Editing a nanobody against a phosphopantetheine-binding protein

The starting design is a nanobody modelled against a patch of loops and adjoining helices on a phosphopantetheine-binding protein from Saccharophagus degradans.

Target sequence: MSDQKQELTSWVVSQVSQLLMISEEDISTQANFFELGLDSQDHMAIIADLNEKLGTQFKTKVVDEHGTIEKLVAYVVENANEAQAV

Starting nanobody: QVQLVESGGGLVRTGGSLRLSCAASGSSSDILLTKWYRQAPGLQREWIATIRHDGRALYASSVEGRFTGSRENEETVYLYLNNLEPEDTAVYYCEVYLRRSGRSYWGQGTQVTVSS

All structures and binding changes described here are computed predictions, not laboratory observations. Numbering runs sequentially along each chain and follows no antibody scheme.

In the binder's first complementarity-determining region (CDR1), Leu32 and Leu33 rest against target Met21 and Ile22, respectively. Framework Trp47 lies against target Phe34 and Glu35, and framework Tyr37 hydrogen-bonds to that glutamate. In CDR2, Thr50 and Arg52 bond to the target's backbone, Leu58 covers target Phe34, Gly37 and Asp39, and Arg52 and Arg56 form salt bridges with target Asp42 and Asp39. Tyr97 of CDR3 meets target Ile22, Ser23 and Asp26. Each trial edits the best design so far, called the incumbent, and is compared with it.

Trial 1 puts arginine in place of Lys35 and leucine in place of His53, giving a poorer predicted binder. In CDR1, Lys35 only grazes target Glu35 and Leu36, whereas arginine bonds to the Glu35 backbone. Position 53, in CDR2, makes no lasting contact either way. Meanwhile, Leu32 loses its packing with target Met21, and Tyr97 its bond to target Ser23. These losses may outweigh the new bond, though neither edit is tested alone.

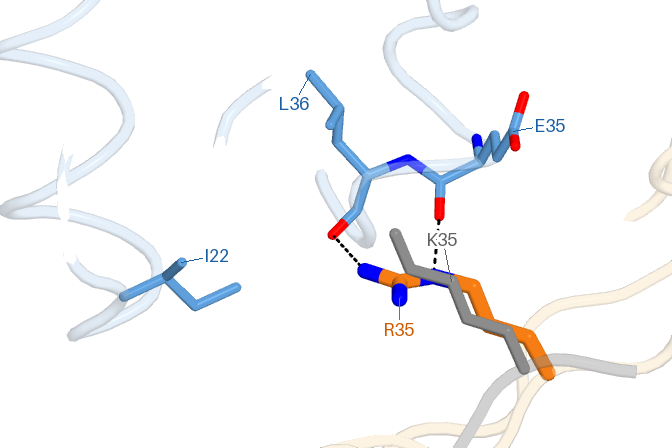
Arginine (orange) in place of Lys35 (gray), with target Ile22, Glu35 and Leu36 (blue). Only one of the repeated predictions is pictured each time, with dashes for its possible hydrogen bonds; the text follows the consensus of the predictions, so the two can differ.

Trial 2, histidine in place of Lys35, is computed to be strongly unfavorable. The nanobody can no longer be placed reliably on the target, and the lysine's slight contacts do not explain so large an effect.

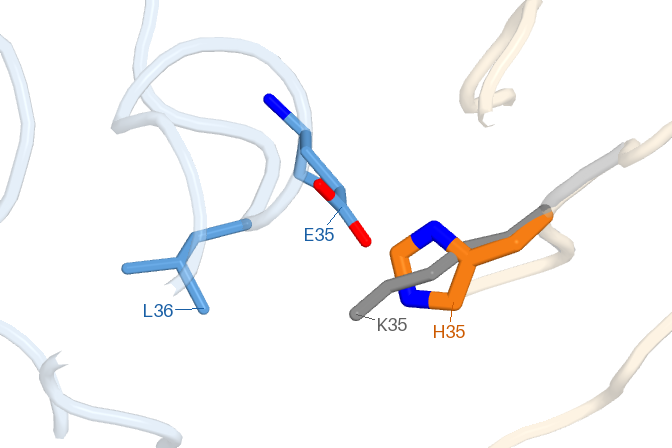
Histidine in place of Lys35, overlaid on the incumbent's pose near target Glu35 and Leu36.

Trial 3 combines histidine in place of Arg56 with glycine in place of Tyr97, and the result is a poorer predicted binder. Histidine touches target Asp39 but forms no salt bridge. Glycine gives up the tyrosine's packing against target Ile22 and Asp26, along with its hydrogen bonds to Asp26 and the Ser23 backbone. This trial alone cannot apportion the cost.

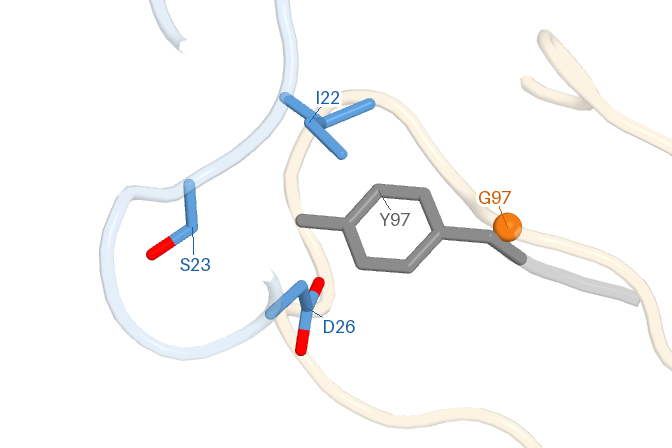
Glycine in place of Tyr97, with target Ile22, Ser23 and Asp26.

In trial 4, arginine in place of Leu33 makes a much poorer predicted binder, with no dependable binding geometry. Leucine offers target Ile22 a compact hydrocarbon surface, which a long, charged side chain probably cannot match.

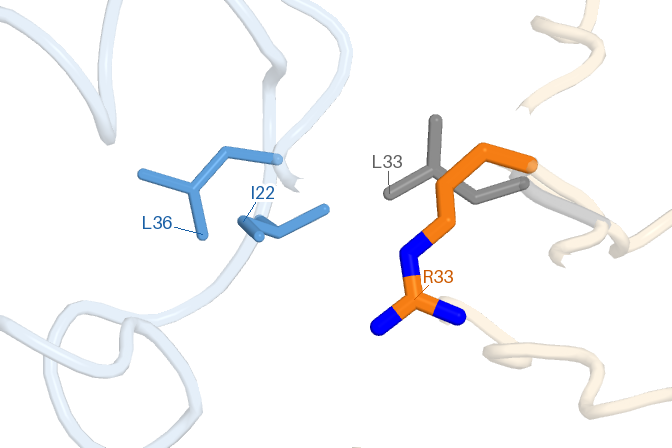
Arginine in place of Leu33, overlaid on the incumbent's pose near target Ile22 and Leu36.

Trial 5 introduces isoleucine in place of Thr50 and lysine in place of Tyr97. The pair is computed to be highly unfavorable, and the complex becomes uncertain. Isoleucine has no hydroxyl to offer the backbone of target Glu35, and lysine has no ring to lay against target Ile22. Either loss could be responsible.

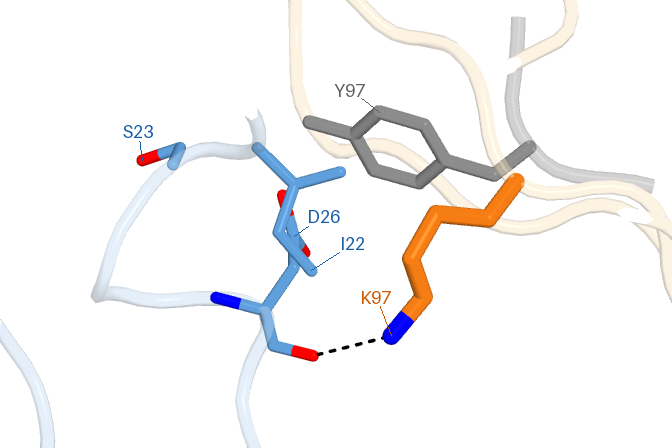
Lysine in place of Tyr97, with target Ile22, Ser23 and Asp26.

With phenylalanine in place of Leu58, trial 6 yields a far poorer predicted binder that lacks a reliable placement. Leucine fits against target Phe34, Gly37 and Asp39. Because glycine has no side chain, this surface is partly backbone and may be unable to make room for a rigid ring.

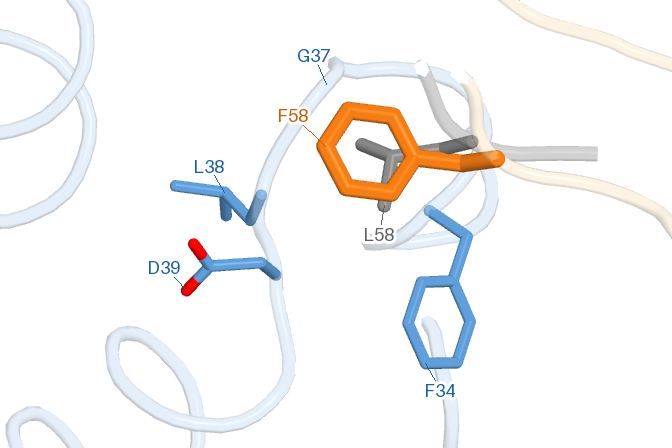
Phenylalanine in place of Leu58, with target Phe34, Gly37, Leu38 and Asp39.

Trial 7 puts isoleucine in place of Leu33 and glycine in place of Arg52, which is computed to be very unfavorable. No trustworthy complex emerges. Glycine cannot reproduce the arginine's salt bridge to target Asp42 or reach the Gly37 backbone in the same way, while isoleucine changes the shape presented to target Ile22. The effects cannot be separated.

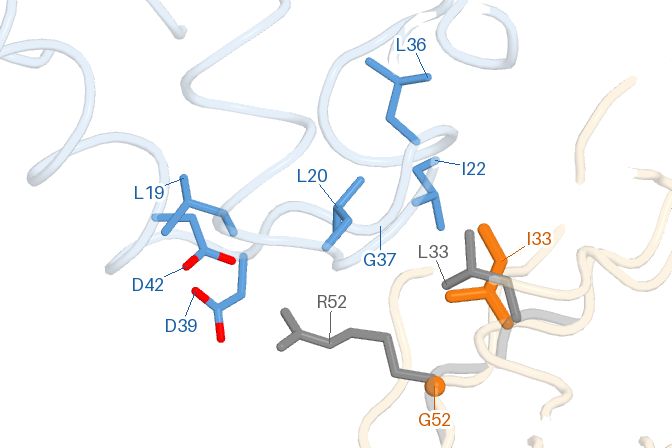
Isoleucine in place of Leu33 and glycine in place of Arg52, overlaid on the incumbent's pose near target Ile22, Gly37 and Asp42.

Trial 8, tryptophan in place of Arg52, gives a much poorer predicted binder whose position is unresolved. Tryptophan is large but uncharged, which suggests that bulk is no substitute for a flexible, positive hydrogen-bond donor beside target Gly37 and Asp42.

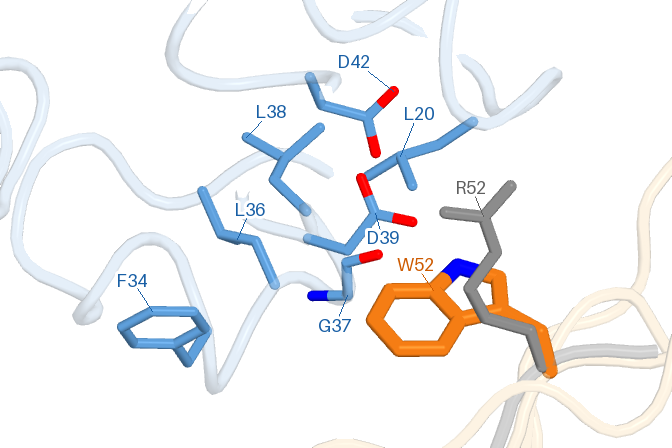
Tryptophan in place of Arg52, overlaid on the incumbent's pose near target Leu20, Gly37, Asp39 and Asp42.

In trial 9, asparagine in place of Thr50 is computed to be strongly unfavorable, leaving the docking in doubt. Asparagine can donate hydrogen bonds, but its longer reach may be ill suited to the backbone of target Glu35, where threonine bonds.

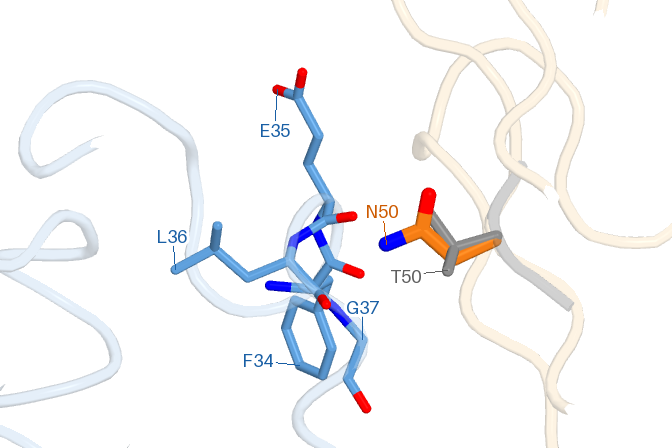
Asparagine in place of Thr50, overlaid on the incumbent's pose near target Phe34, Glu35, Leu36 and Gly37.

Trial 10 puts alanine in place of Thr50. This is a far poorer predicted binder, again without a settled placement. Alanine is too small to crowd the site, so the missing hydroxyl and its bond to target Glu35 are the likelier explanation.

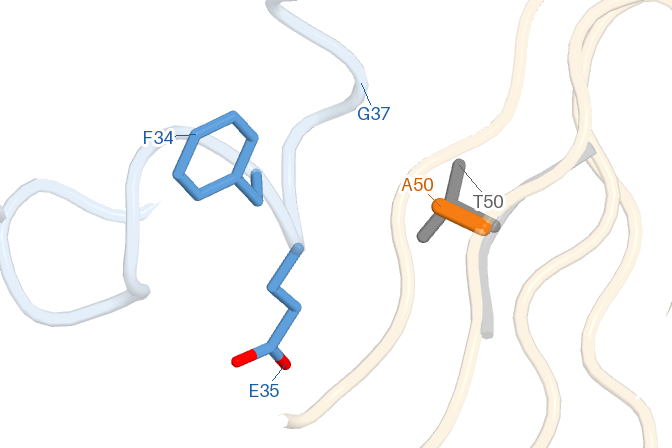
Alanine in place of Thr50, overlaid on the incumbent's pose near target Phe34, Glu35 and Gly37.

Trial 11 pairs histidine in place of Leu33 with tyrosine in place of Arg99, and is computed to be highly unfavorable. The new contacts cannot be read reliably. Arg99, in CDR3, only brushes target Met21, so a polar ring against target Ile22 is a plausible cause, although the tyrosine may contribute.

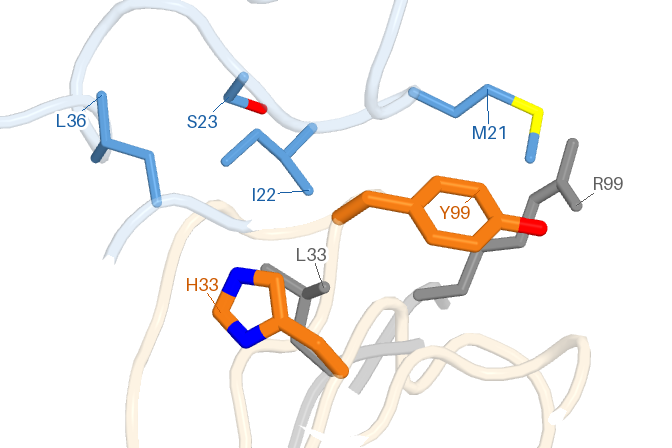
Histidine in place of Leu33 and tyrosine in place of Arg99, overlaid on the incumbent's pose near target Met21, Ile22, Ser23 and Leu36.

Trial 12 puts histidine in place of Arg56 on its own. Predicted binding is about the same, and the incumbent stays. Packing against target Asp39 replaces the salt bridge at little apparent cost, which points to the loss of Tyr97 as the main problem in trial 3.

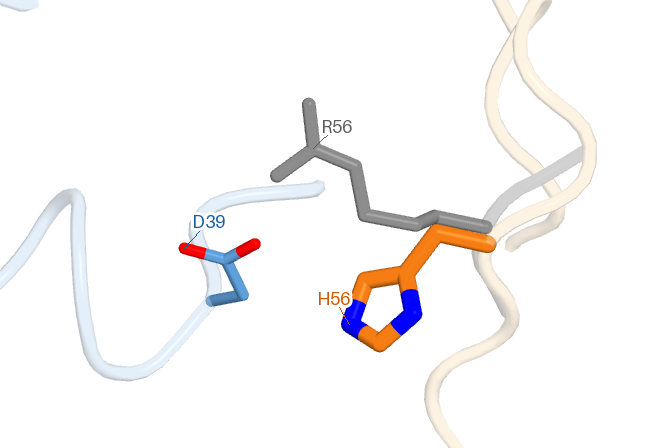
Histidine in place of Arg56, with target Asp39.

In trial 13, threonine in place of Leu33 produces a much poorer predicted binder with no well-defined complex. Shorter and more polar than leucine, threonine probably covers target Ile22 poorly. Together with the arginine result, this suggests a need for a nonpolar side chain of leucine's reach.

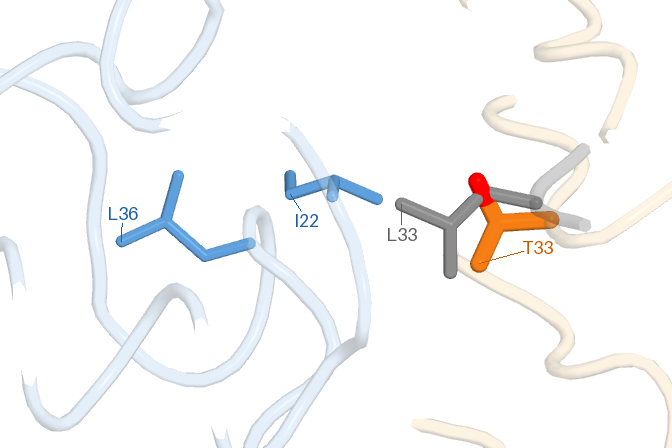
Threonine in place of Leu33, overlaid on the incumbent's pose near target Ile22 and Leu36.

Trial 14, histidine in place of Thr50, is computed to be very unfavorable, and the nanobody's position is uncertain. The ring is probably too bulky for the space where threonine meets the backbone of target Glu35.

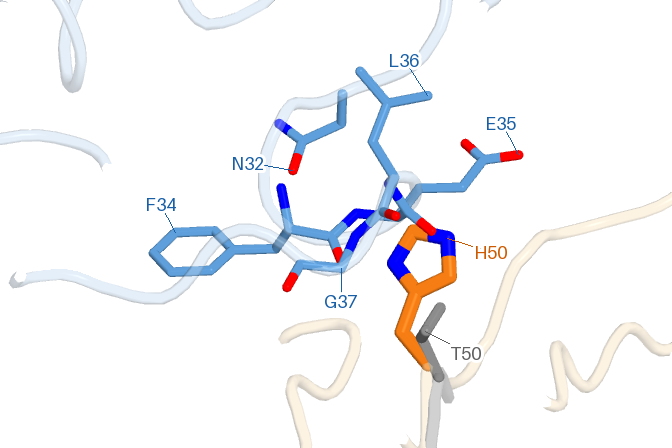
Histidine in place of Thr50, overlaid on the incumbent's pose near target Phe34, Glu35, Leu36 and Gly37.

Trial 15 puts arginine in place of Thr50 and gives a far poorer predicted binder, with no credible placement. A positive charge might seem to suit target Glu35, but threonine engages that residue's backbone. Fit appears to matter more here than charge.

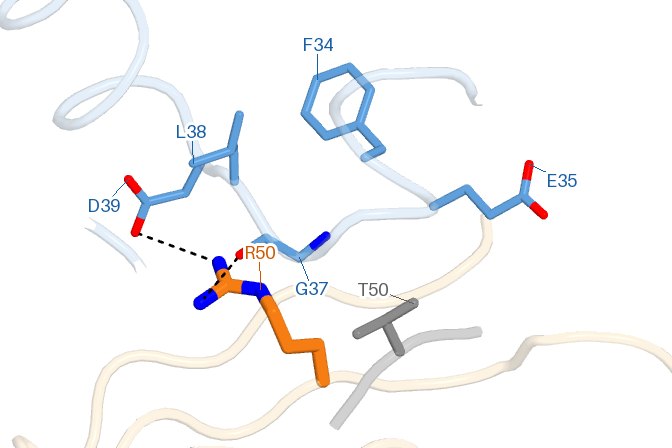
Arginine in place of Thr50, with target Phe34, Glu35, Gly37 and Asp39.

Trial 16 combines tyrosine in place of His53 with phenylalanine in place of Leu58, and is computed to be strongly unfavorable. The complex is again unresolved. Phenylalanine alone does the same in trial 6, and tyrosine, at a position that had no stable target contact, does not rescue it.

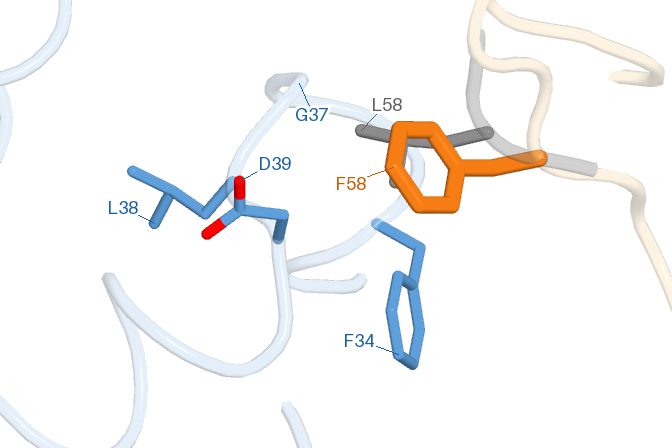
Phenylalanine in place of Leu58, beside target Phe34, Gly37, Leu38 and Asp39.

In trial 17, alanine in place of Leu32 makes a better predicted binder, which becomes the incumbent. Alanine gives up the packing against target Met21 and only skims Leu20, Met21 and Ile22. Elsewhere, binder Arg52 gains a bond to the backbone of target Leu19 and packs against Leu20, while binder Arg56 gains a salt bridge to target Asp42. Binder Tyr37 loses its hydrogen bond to target Glu35, as does Tyr97 with target Ser23 and Asp26. The smaller side chain may let the nanobody shift so that its CDR2 arginines sit better.

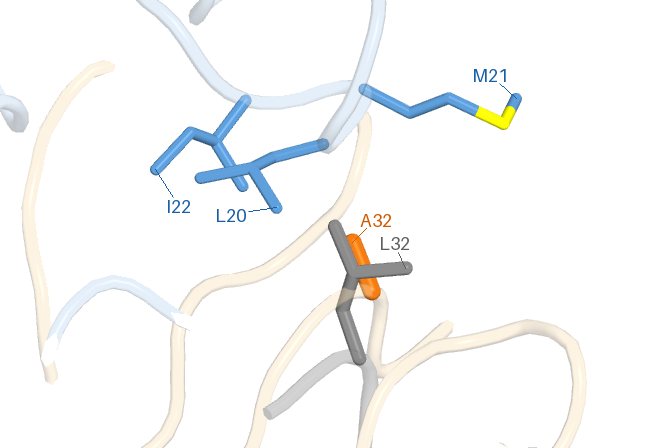
Alanine in place of Leu32, with target Leu20, Met21 and Ile22.

Trial 18 puts threonine in place of Leu58 and arginine in place of Gly102. The pair is computed to be favorable, and both edits join Ala32 in the incumbent. Threonine keeps the packing against target Phe34, Gly37 and Asp39 and adds a hydrogen bond to the Phe34 backbone. Position 102, in CDR3, only grazes target Ser23, Glu25 and Asp26 before and after. Binder Lys35 gains a bond to the backbone of target Glu35, and Tyr97 regains its bond to target Asp26, while the backbone of binder Arg103 loses its own to that aspartate. The contacts suggest a role for threonine, but neither edit is isolated.

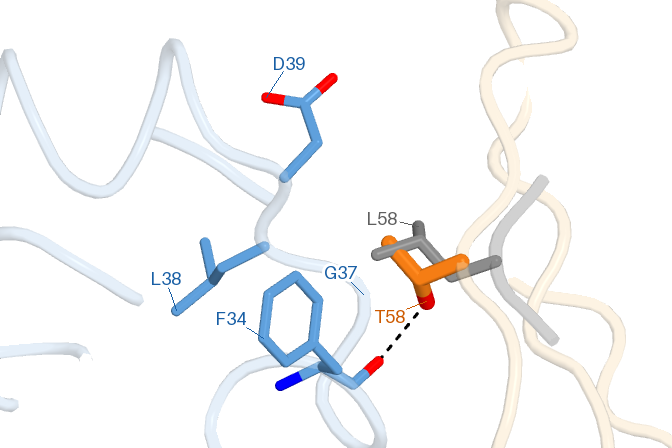
Threonine in place of Leu58, with target Phe34, Gly37, Leu38 and Asp39.

Trial 19, with serine in place of Thr50 and glutamate in place of Arg99, yields a poorer predicted binder. Serine keeps the bond to the backbone of target Glu35 but loses threonine's packing against Gly37, and binder Lys35 loses its backbone bond. The new glutamate packs against target Met21, yet brings negative charge toward an acidic target. The missing methyl group, the reversed charge or both may account for the decline.

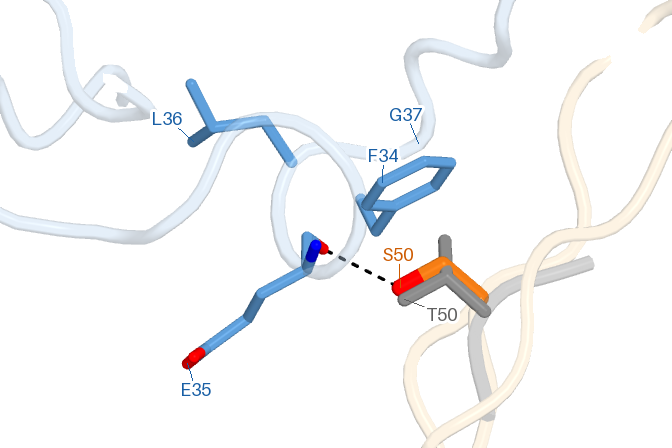
Serine in place of Thr50, with target Phe34, Glu35, Leu36 and Gly37.

The best design overall comes from trial 18, with alanine in place of Leu32, threonine in place of Leu58 and arginine in place of Gly102. It is a far better predicted binder than the starting design, although confidence in its modelled interface is only moderate.

Final nanobody: QVQLVESGGGLVRTGGSLRLSCAASGSSSDIALTKWYRQAPGLQREWIATIRHDGRATYASSVEGRFTGSRENEETVYLYLNNLEPEDTAVYYCEVYLRRSRRSYWGQGTQVTVSS

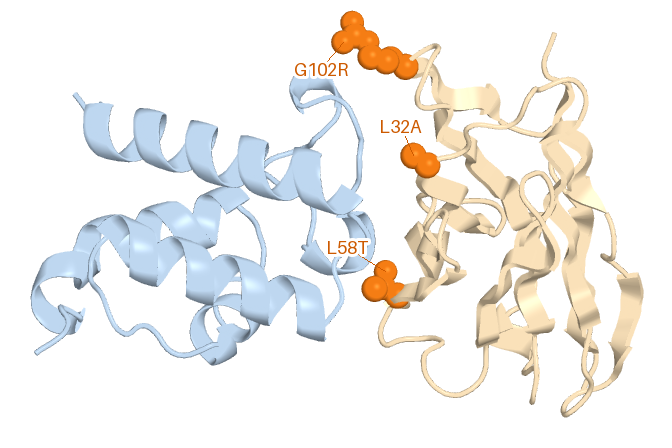
The final complex, with the target pale blue, the binder pale orange and the side chains that differ from the start as orange spheres.

Against this target, the predictions favor a binder that fits closely against the backbone from target Phe34 to Gly37 and hydrogen-bonds to it. Binder Thr50 and Thr58 supply small side chains that both bond and pack, supported by Lys35 and Trp47. Arginine is favored at binder position 52, where it reaches target Asp42, Leu20 and the backbone of Leu19 and Gly37, whereas position 56 accepts arginine or histidine. Around target Ile22, the predictions favor leucine at binder position 33 and tyrosine at 97, which in the final model also bonds to target Ser23 and Asp26. At binder position 32, alanine is preferred to leucine.

The predictions argue against enlarging binder position 50 or removing its hydroxyl, and against polar or charged residues at 33, histidine at 35, tryptophan at 52 and phenylalanine at 58. Removing the tyrosine at 97 also appears costly, though that evidence comes from paired edits.